# Substitutions in an antibody Fv against MalK

The target is the trehalose/maltose import ATP-binding protein MalK from Euryarchaeota.

Target sequence: MPHHLSGGEKKRVAIAGILAMEPQVVVLDEPTAGLDPRGVADLVAFVNRLPDEYGMTVIFSTHQVDLVAEMADFVYVIDQGKVAATGTVEEIFDRPELLARTRLDVPVIPRLIRSLQEEGIAIDMAYTYDGAKKSFFDACTRRP

Starting Fv, with heavy (H:) and light (L:) chains each numbered sequentially: VH: DVQLQESGPGLVKPSQSLSLTCTVTGYSITSDYKWNWIRQFPGNELEWMGYIKYDGSTRYNPSLKSRISITRDTSKNQFFLQLNPVTTEDTATYYCARGGRSHGLLQYWGQGTLVTVSA VL: DIKMTQSPSLMSASPGEKVTMTCSASSSVLFSYWYQQKPRSSPKPWIYLTFILASGVPARFSGSGSGTSYSLTISSMEAEDAATYYCQQLYSRVYTFGAGTKLEIK

Co-folded model of the target and the binder:
């Protein structure tokens, strides 16, 4: 049975095995590696519900900045084996000197919103899809 | 080994209070896990009633919120169900169970105690 | 909170047959849980976290599913498997049980 599972299904099985051990902290190394975009979206939704529904801490690693923006409450930036910075998603991605030094890209959503702000559009910064949706809605209904 | 045992009156009159005790041996109810009450109606339908966690916090089924209280006596390693007021629709077999910390399994169940609500 | 539909409510199987029963939820859940109950006994943990067999459960049992649809499968029915099986979900910290599938041996 398991040998017919998709990559996302295999990840869910692996996570179930970890949770069976009743951990307070779960560590996931590159959890979306090898998944297609649908598999990534499904796993992101899955992992985001674990802390709230099961009362645990999730620590994950990734090279994908958009994943960090959608999943992380707090970020550690590792450069050459050392912690280069810590902070919230906003605190990390609003530091151009850090991004340049560590060669991190800005996630796509805040990058788009920043570009609109530089063109003079009054829109609040956001780092997630749902946050951006609210910012655009507010901007479209805001009175001049 | 972890064991749970329900105890209390088997007969309760309508409009009165139902009080049950779960006595736990083999594990301290303050160490970890969720300590649950579940009932099974005569038609075999199961209903989760609520839990008290190792830290004393509680969560109740919204359908019972106004009538249910779950408490504990940590010195006796016991936790309690109070349901007030009761009607004949509360007739059921009542179980206590230990629930997992990091998942939703109800791991260890008591043998159950039948409570009949009748005039 | 969520509504659970367990199907079929009653089924029969001959020894050696493959058995599959399903559990549907009105909202997406992370994992499913299953219990076996025989007459005059408390429910026994059977499958948890969708995929993991509880201690002592025979390897012929398996669980699968995601989202709103989950299944319990017996690869080859045995007489001792005759029982009622309940699925259970956890959603927003509320536990909800299905109505059960009664499995009988032919």
């Amino acid at each position: 049975m398991p040998h017919h599972l998709s990559g996302g299904e295999k990840k869910r099985v692996a996570i179930a095995g970890i949770l069976a051990m009743e951990p307070q902290v779960v560590v996931l190394d590159e959890p979306t590696a090898g998944l297609d975009p649908r598999g990534v979206a499904d796993l992101v939704a899955f992992v985001n519900r674990l802390p709230d529904e099961y009362g645990m801490t999730v620590i994950f690693s990734t090279h994908q900045v958009d994943l960090v923006a959608e999943m992380a409450d707090f970020v550690y930036v590792i450069d050459q084996g050392k912690v280069a910075a810590t902070g919230t998603v906003e605190e990390i991605f609003d530091r151009p000197e850090l991004l340049a030094r560590t060669r991190l890209d800005v996630p796509v959503i805040p990058r788009l919103i920043r570009s609109l702000q530089e063109e003079g559009i009054a829109i609040d910064m956001a780092y997630t899809y749902d946050g951006a949706k609210k910012s655009f809605f507010d901007a479209c209904t805001r009175r001049p | 080994d972890v064991q749970l045992q329900e105890s209390g009156p088997g007969l309760v009159k309508p409009s009165q209070s139902l009080s049950l005790t779960c006595t736990v041996t083999g594990y301290s109810i303050t160490s970890d896990y969720k300590w649950n009450w579940i009932r099974q109606f005569p038609g075999n339908e199961l209903e989760w009633m609520g839990y008290i966690k190792y830290d004393g916090s509680t969560r109740y089924n919204p359908s019972l919120k106004s009538r249910i209280s779950i408490t504990r006596d940590t010195s006796k390693n016991q936790f309690f169900l109070q349901l007030n007021p009761v009607t004949t629709e509360d007739t059921a077999t009542y179980y206590c169970a230990r629930g997992g910390r990091s998942h939703g399994l109800l791991q260890y169940w008591g043998q159950g105690t039948l409570v009949t609500v009748s005039a | 909170d969520i509504k659970m539909t367990q199907s079929p409510s009653l089924m029969s199987a001959s020894p050696g047959e493959k058995v599959t029963m399903t559990c549907s939820a009105s909202s997406s859940v992370l994992f499913s849980y299953w219990y076996q109950q025989k007459p005059r006994s408390s429910p026994k943990p059977w499958i948890y976290l969708t995929f993991i067999l509880a201690s002592g459960v025979p390897a012929r049992f398996s669980g699968s599913g995601s989202g709103t649809s989950y299944s319990l499968t017996i690869s080859s029915m045995e007489a001792e498997d005759a029982a009622t099986y309940y699925c259970q979900q956890l959603y927003s910290r509320v536990y909800t049980f299905g109505a059960g599938t009664k499995l009988e041996i032919k």

All structures and binding effects described here were computed with a model, not measured.

## Step 1: H:Ser102→Ile

H:Ser102, in CDR-H3, packed on the target's Glu22 and hydrogen-bonded to it and to the Pro23 backbone (unprefixed residues are the target's). The predicted effect was positive, and the variant became the current lead. Isoleucine gave up the Pro23 bond, kept the Glu22 contacts and reached Tyr54. Added nonpolar packing probably outweighed the lost hydroxyl.

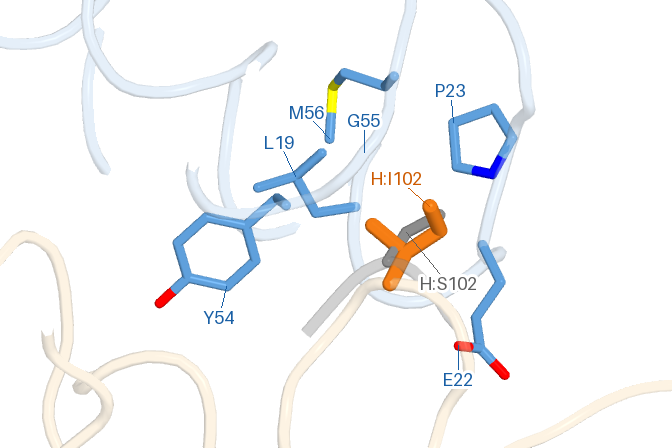
H:Ser102→Ile near Glu22, Pro23 and Tyr54, with the old side chain gray, the new one orange and target residues blue. In every panel, a dashed line is a polar contact in that particular model; only those that persist from model to model count as bonds in the text.

## Step 2: H:Arg101→Gln + L:Val29→Met + L:Leu30→Phe

H:Arg101 packed on and hydrogen-bonded to Glu22. In CDR-L1, L:Val29 grazed Arg49, while L:Leu30 lay against Phe46, Arg49, Leu50, Glu53 and Tyr54. Together, the substitutions had a negative predicted effect. Glutamine kept only a backbone bond to Glu22, and methionine made no stable contact. Phenylalanine gained a backbone bond to Arg12 but lost Leu50, Glu53 and Tyr54. The rigid ring may have fitted poorly, though no substitution was isolated.

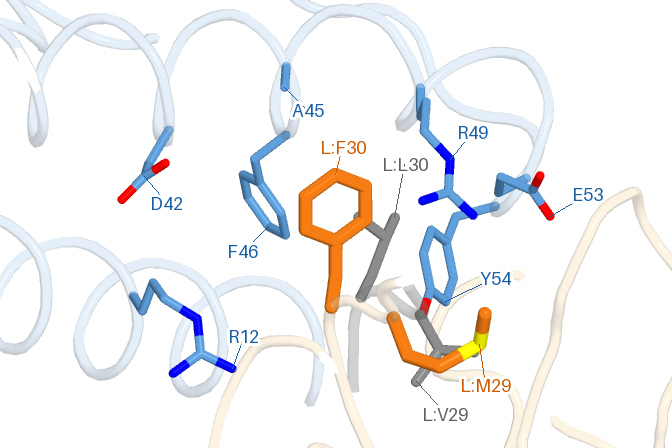
L:Leu30→Phe and L:Val29→Met near Arg12, Phe46, Arg49 and Tyr54.

## Step 3: H:Gly100→Leu

H:Gly100, in CDR-H3, only brushed Glu22. The predicted effect of replacing it was negative. Leucine packed on Glu22, but H:His103 lost its packing on Ala20 and Glu22 and met Tyr54 instead. The extra bulk seems to have displaced a useful neighbor.

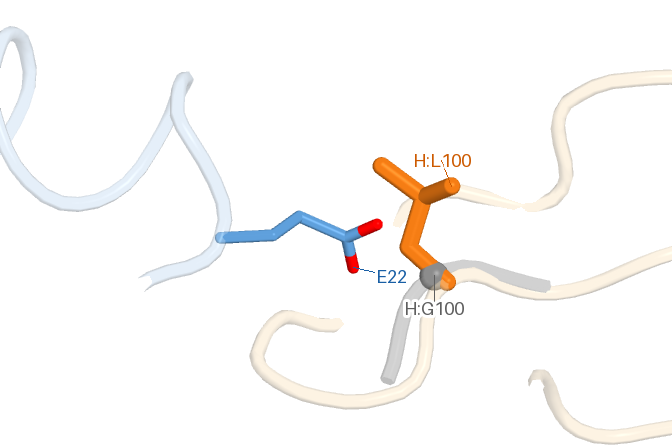
H:Gly100→Leu beside Glu22.

## Step 4: H:Arg101→Pro

H:Arg101 met Glu22 through packing and hydrogen bonds. This substitution had a positive predicted effect and entered the current lead. Proline kept only the packing, but H:Ile102 now touched Pro23 and H:His103 gained a hydrogen bond to Glu22. Proline restricts the backbone, so it may have held the loop in a shape that served these neighbors.

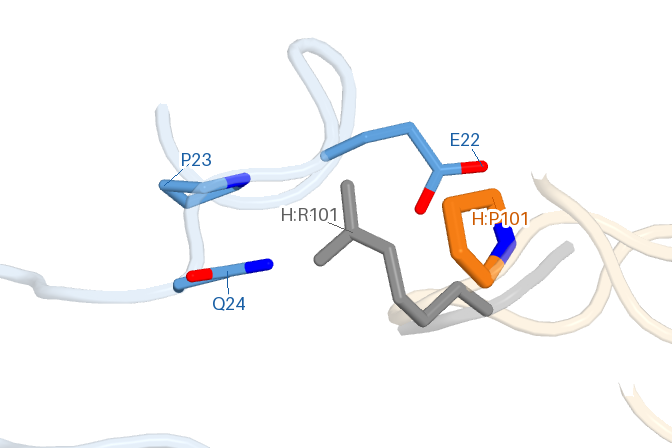
H:Arg101→Pro near Glu22, Pro23 and Gln24.

## Step 5: L:Leu30→Met + L:Tyr48→Phe + L:Leu90→Glu

L:Leu30 covered the patch from Phe46 to Tyr54, the framework residue L:Tyr48 rested on Ala20, and L:Leu90 in CDR-L3 packed on Glu53 and Tyr54. The predicted effect was strongly negative. Methionine kept Phe46 but otherwise turned to Arg12, Asp42 and Leu43, while phenylalanine retained Ala20. The new glutamate formed a salt bridge with Arg49 yet sat close to Glu53. Charge repulsion and the loss of leucine's packing may both have contributed.

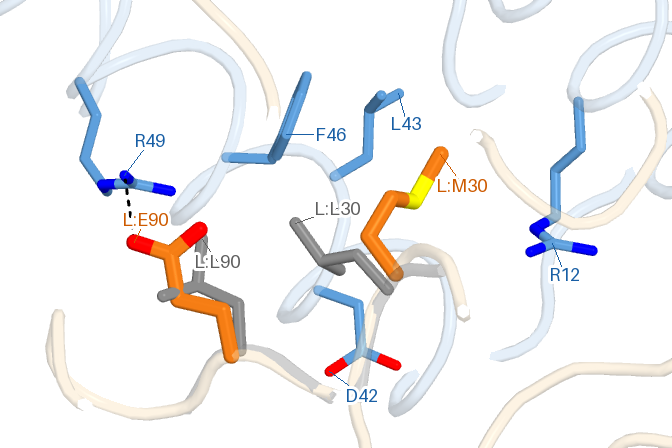
L:Leu30→Met and L:Leu90→Glu near Arg12, Phe46 and Arg49, with the old binder laid onto the new pose.

## Step 6: L:Tyr91→His

L:Tyr91, in CDR-L3, made only glancing contact with Arg49 and Glu53. The predicted effect was neutral, so the current lead stood. Histidine touched the same residues just as lightly, suggesting that either ring contributed little.

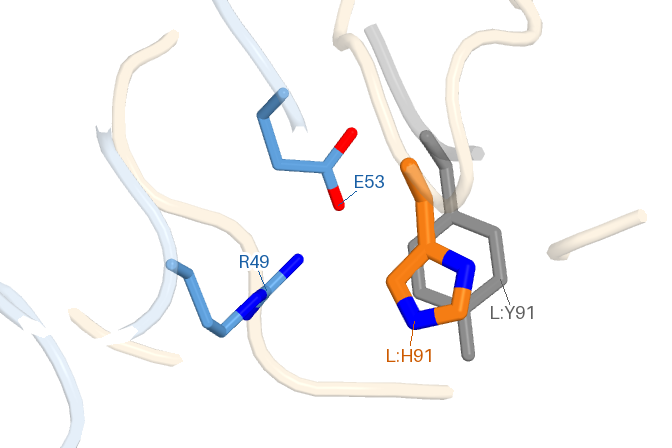
L:Tyr91→His near Arg49 and Glu53.

## Step 7: L:Val29→Thr

L:Val29 lay just within reach of Arg49. The model predicted a strongly negative effect. Threonine made the same marginal contact, so the contacts do not explain the result. One possibility is that a polar group unsettled the loop that presents L:Leu30.

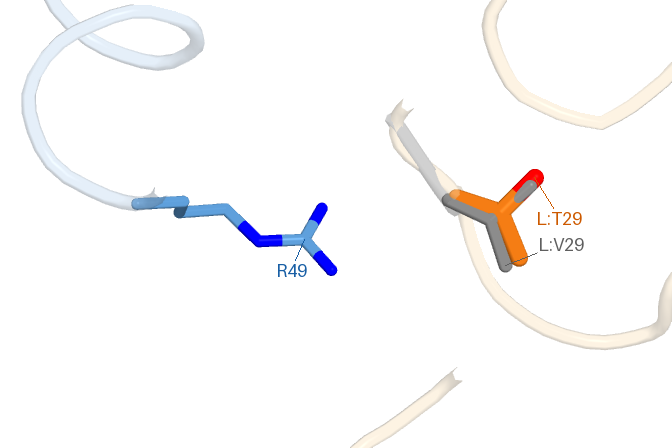
L:Val29→Thr beside Arg49.

## Step 8: L:Leu90→Met

L:Leu90 packed against Glu53 and Tyr54. With methionine the predicted effect was negligible, and leucine stayed. Methionine kept only Tyr54, which suggests some latitude among nonpolar side chains here.

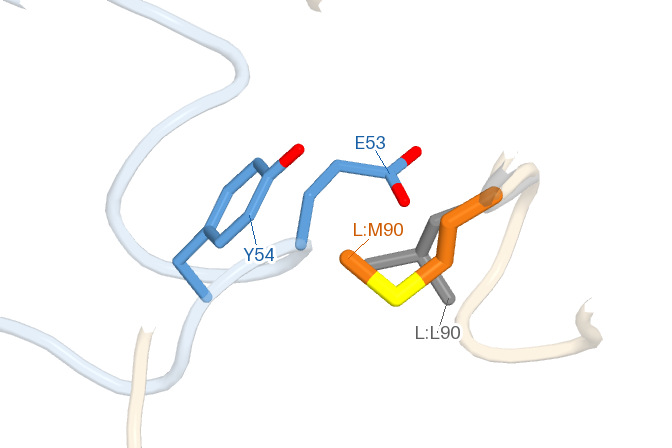
L:Leu90→Met near Glu53 and Tyr54.

## Step 9: H:Ile102→Ala

H:Ile102 now packed on Glu22, Pro23 and Gln24 and made a backbone bond to Glu22. Shortening it had a strongly negative predicted effect. Alanine still touched Glu22 and Pro23 but lost Gln24 and the bond, and H:His103 lost its packing on Ala20 and Glu22. A methyl group was probably too small to seat the loop.

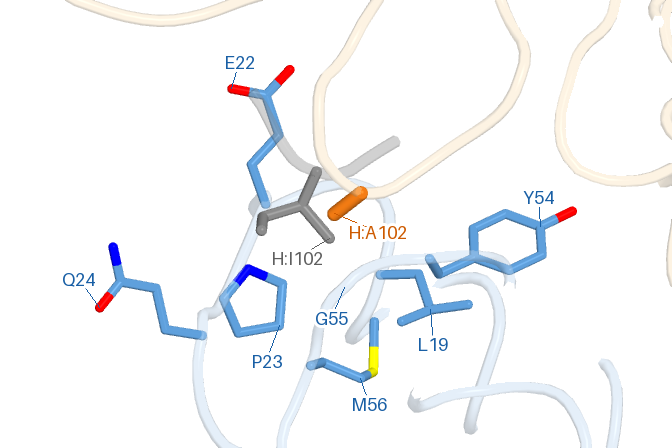
H:Ile102→Ala near Glu22, Pro23 and Gln24.

## Step 10: L:Leu30→Ser

L:Leu30 packed on Phe46, Arg49, Leu50, Glu53 and Tyr54. For serine, the predicted effect was strongly negative. It hydrogen-bonded to Arg49 and Glu53 but packed only on Phe46, and CDR-H3 also lost contacts with Ala20 and Glu22. Bonds to exposed charges compete with water and apparently could not replace leucine's fit.

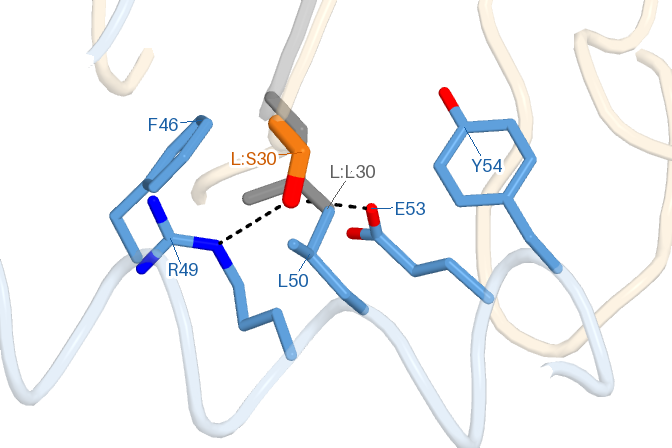
L:Leu30→Ser among Phe46, Arg49, Leu50, Glu53 and Tyr54.

## Step 11: L:Tyr48→Val

The ring of L:Tyr48 rested on Ala20. The predicted effect proved strongly negative. Valine made no lasting target contact and was probably too short to reach the small alanine from the framework.

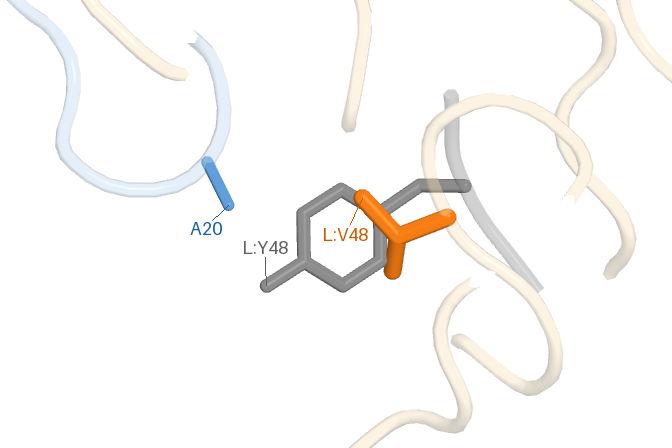
L:Tyr48→Val near Ala20.

## Step 12: L:Leu30→Ala + L:Ile52→Leu + L:Leu90→Tyr

L:Leu30 and L:Leu90 both touched Glu53 and Tyr54, with L:Leu30 also covering Phe46, Arg49 and Leu50. L:Ile52, in CDR-L2, packed on Ala16. The combined predicted effect was strongly negative. The model could not place this variant reliably, so its contacts are unknown. Truncating L:Leu30 is a plausible cause, given step 10, but the other substitutions may have mattered too.

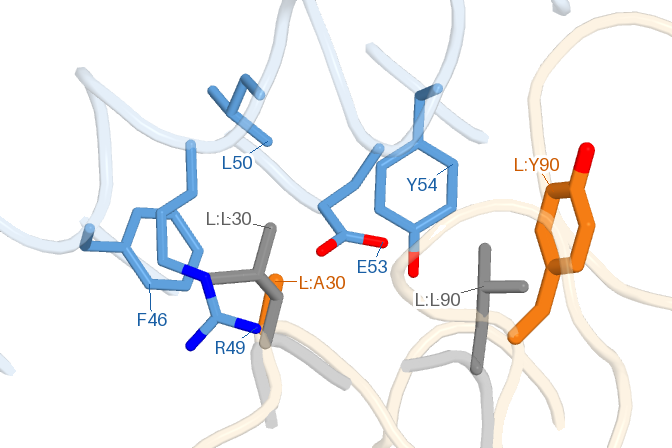
L:Leu30→Ala and L:Leu90→Tyr near Phe46, Glu53 and Tyr54, with the variant laid onto the earlier design's pose.

## Step 13: L:Phe31→Leu

L:Phe31, in CDR-L1, touched Ala16, Leu19, Phe46 and Tyr54. The predicted effect was neutral, and phenylalanine was retained. Leucine packed only on Phe46, but L:Leu30 and L:Gly65 gained backbone bonds to Arg12, and L:Arg93 met Asp52. These gains may have offset the lost packing.

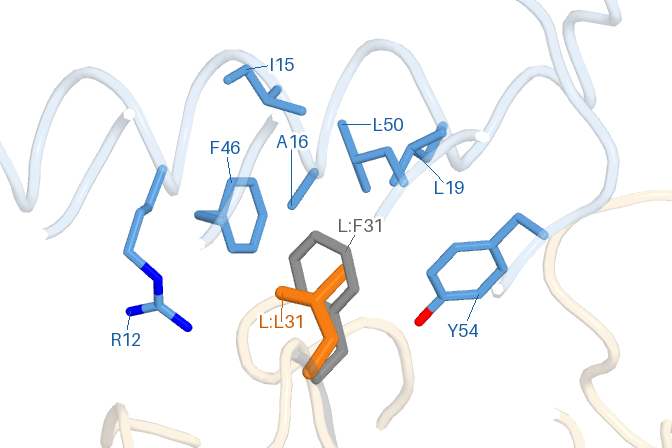
L:Phe31→Leu near Ala16, Leu19, Phe46 and Tyr54.

## Step 14: L:Leu30→Lys

L:Leu30 sat against the nonpolar Phe46 and Leu50, along with Arg49, Glu53 and Tyr54. Lysine brought a strongly negative predicted effect. No trustworthy binding geometry emerged. Burying a positive charge in this patch, close to Arg49, would probably be costly.

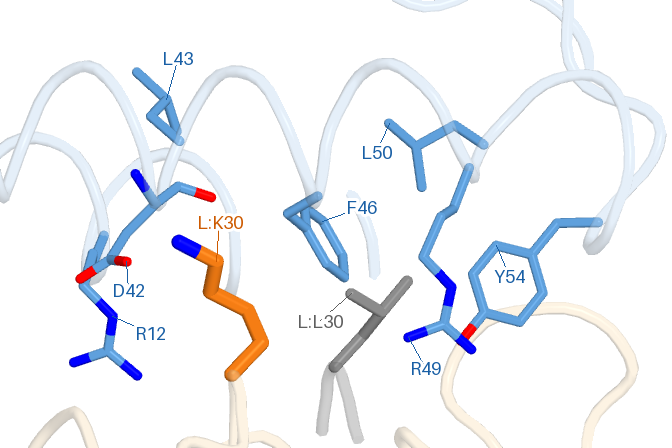
L:Leu30→Lys near Phe46, Arg49, Leu50 and Tyr54.

## Step 15: L:Tyr33→His + L:Tyr48→Asn + L:Tyr91→Phe

L:Tyr33, in CDR-L1, grazed Tyr54, L:Tyr48 packed on Ala20, and L:Tyr91 skimmed Arg49 and Glu53. The predicted effect of the set was strongly negative. The binder shifted on the target, and neither histidine nor asparagine held a contact. Phenylalanine packed on Ala45 and Phe46 and made a backbone bond to Arg49, while H:Ile102 and H:His103 lost their backbone bonds to Glu22. Losing the ring at L:48 may have contributed, as in step 11.

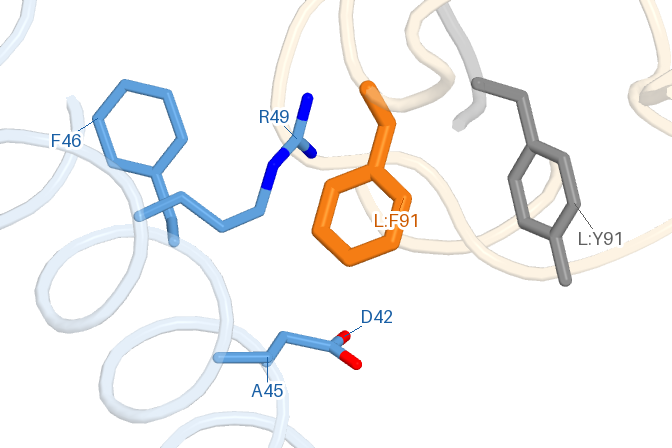
L:Tyr91→Phe near Ala45, Phe46 and Arg49, with the old binder laid onto the new pose.

## Step 16: H:His103→Ser + H:Gly104→Lys + L:Leu90→Ile

H:His103 packed on Ala20 and Glu22 and hydrogen-bonded to Glu22. Its CDR-H3 neighbor H:Gly104 had no stable contact, and L:Leu90 packed on Glu53 and Tyr54. The predicted effect was positive, and all three substitutions passed into the current lead. Serine kept the Glu22 bonds, lysine packed on Tyr54, and L:Ile90 only brushed that ring. H:Ile102 also gained Leu19 and Met56. CDR-H3 may have settled more snugly, but no single substitution can be credited.

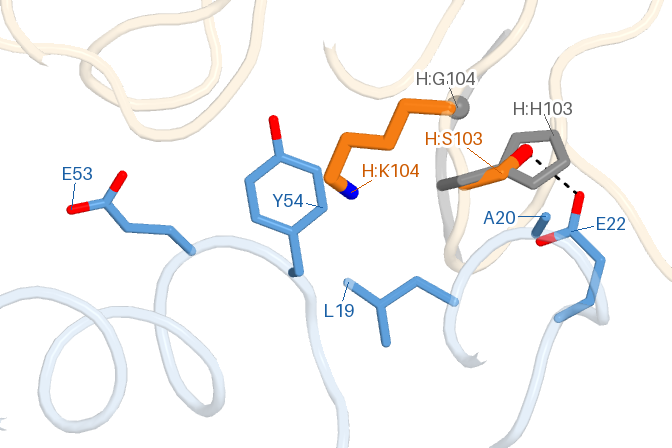
H:His103→Ser and H:Gly104→Lys near Ala20, Glu22 and Tyr54.

## Step 17: H:Ile102→Leu

H:Ile102 packed on Leu19, Glu22, Pro23 and Met56, with a backbone bond to Glu22. Exchanging it for its isomer had a negative predicted effect, so isoleucine stayed. Leucine kept all these contacts and added Gly55, which leaves the result unexplained by contacts alone. Isoleucine's branching next to the backbone may suit the loop better.

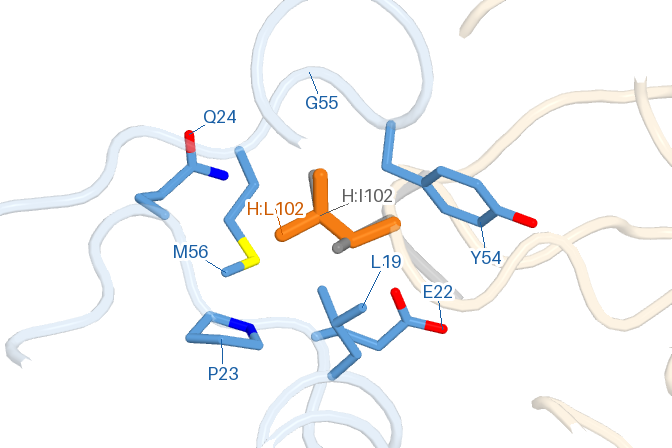
H:Ile102→Leu near Leu19, Glu22, Pro23, Gly55 and Met56.

## The final design

The best design came from step 16 and carried H:Arg101→Pro + H:Ser102→Ile + H:His103→Ser + H:Gly104→Lys + L:Leu90→Ile. Its interface was confidently modelled, and its predicted binding was far better than that of the starting Fv.

Final sequence: VH: DVQLQESGPGLVKPSQSLSLTCTVTGYSITSDYKWNWIRQFPGNELEWMGYIKYDGSTRYNPSLKSRISITRDTSKNQFFLQLNPVTTEDTATYYCARGGPISKLLQYWGQGTLVTVSA VL: DIKMTQSPSLMSASPGEKVTMTCSASSSVLFSYWYQQKPRSSPKPWIYLTFILASGVPARFSGSGSGTSYSLTISSMEAEDAATYYCQQIYSRVYTFGAGTKLEIK

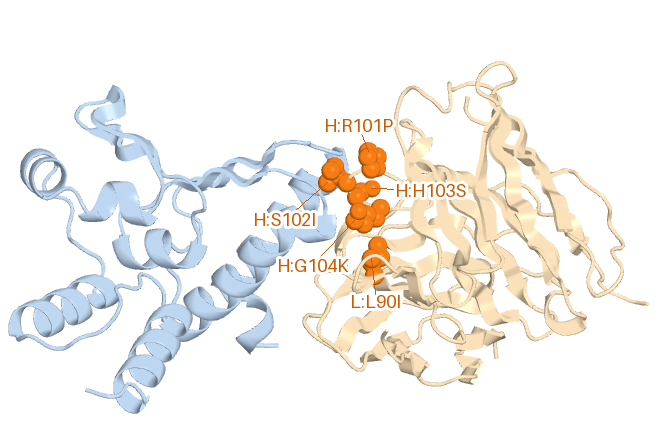
The whole final complex, with the target pale blue, the binder pale orange and side chains that differ from the start as orange spheres.

## What the predictions favor against MalK

The predictions favor well-fitted nonpolar side chains at two sites. One is L:Leu30, against Phe46, Arg49, Leu50, Glu53 and Tyr54. Every variant that replaced it fared worse, although only serine and lysine were tested alone. The other is H:Ile102, against Leu19, Pro23 and Met56, where isoleucine outperformed serine, alanine and leucine.

Around H:Ile102, they favor proline at H:101, glycine over leucine at H:100, and a loop that hydrogen-bonds to Glu22. H:Ser103 and H:Lys104 were supported only together with L:Ile90. In the light chain, they favor a ring at L:48 reaching Ala20 and valine at L:29. L:Phe31, L:Leu90 and L:Tyr91 each tolerated a conservative replacement.

The changes to avoid are small or charged residues at L:30, shorter side chains at H:102 or L:48, threonine at L:29 and, less certainly, an acid near Glu53. New polar contacts did not appear to make up for lost nonpolar fit at L:30.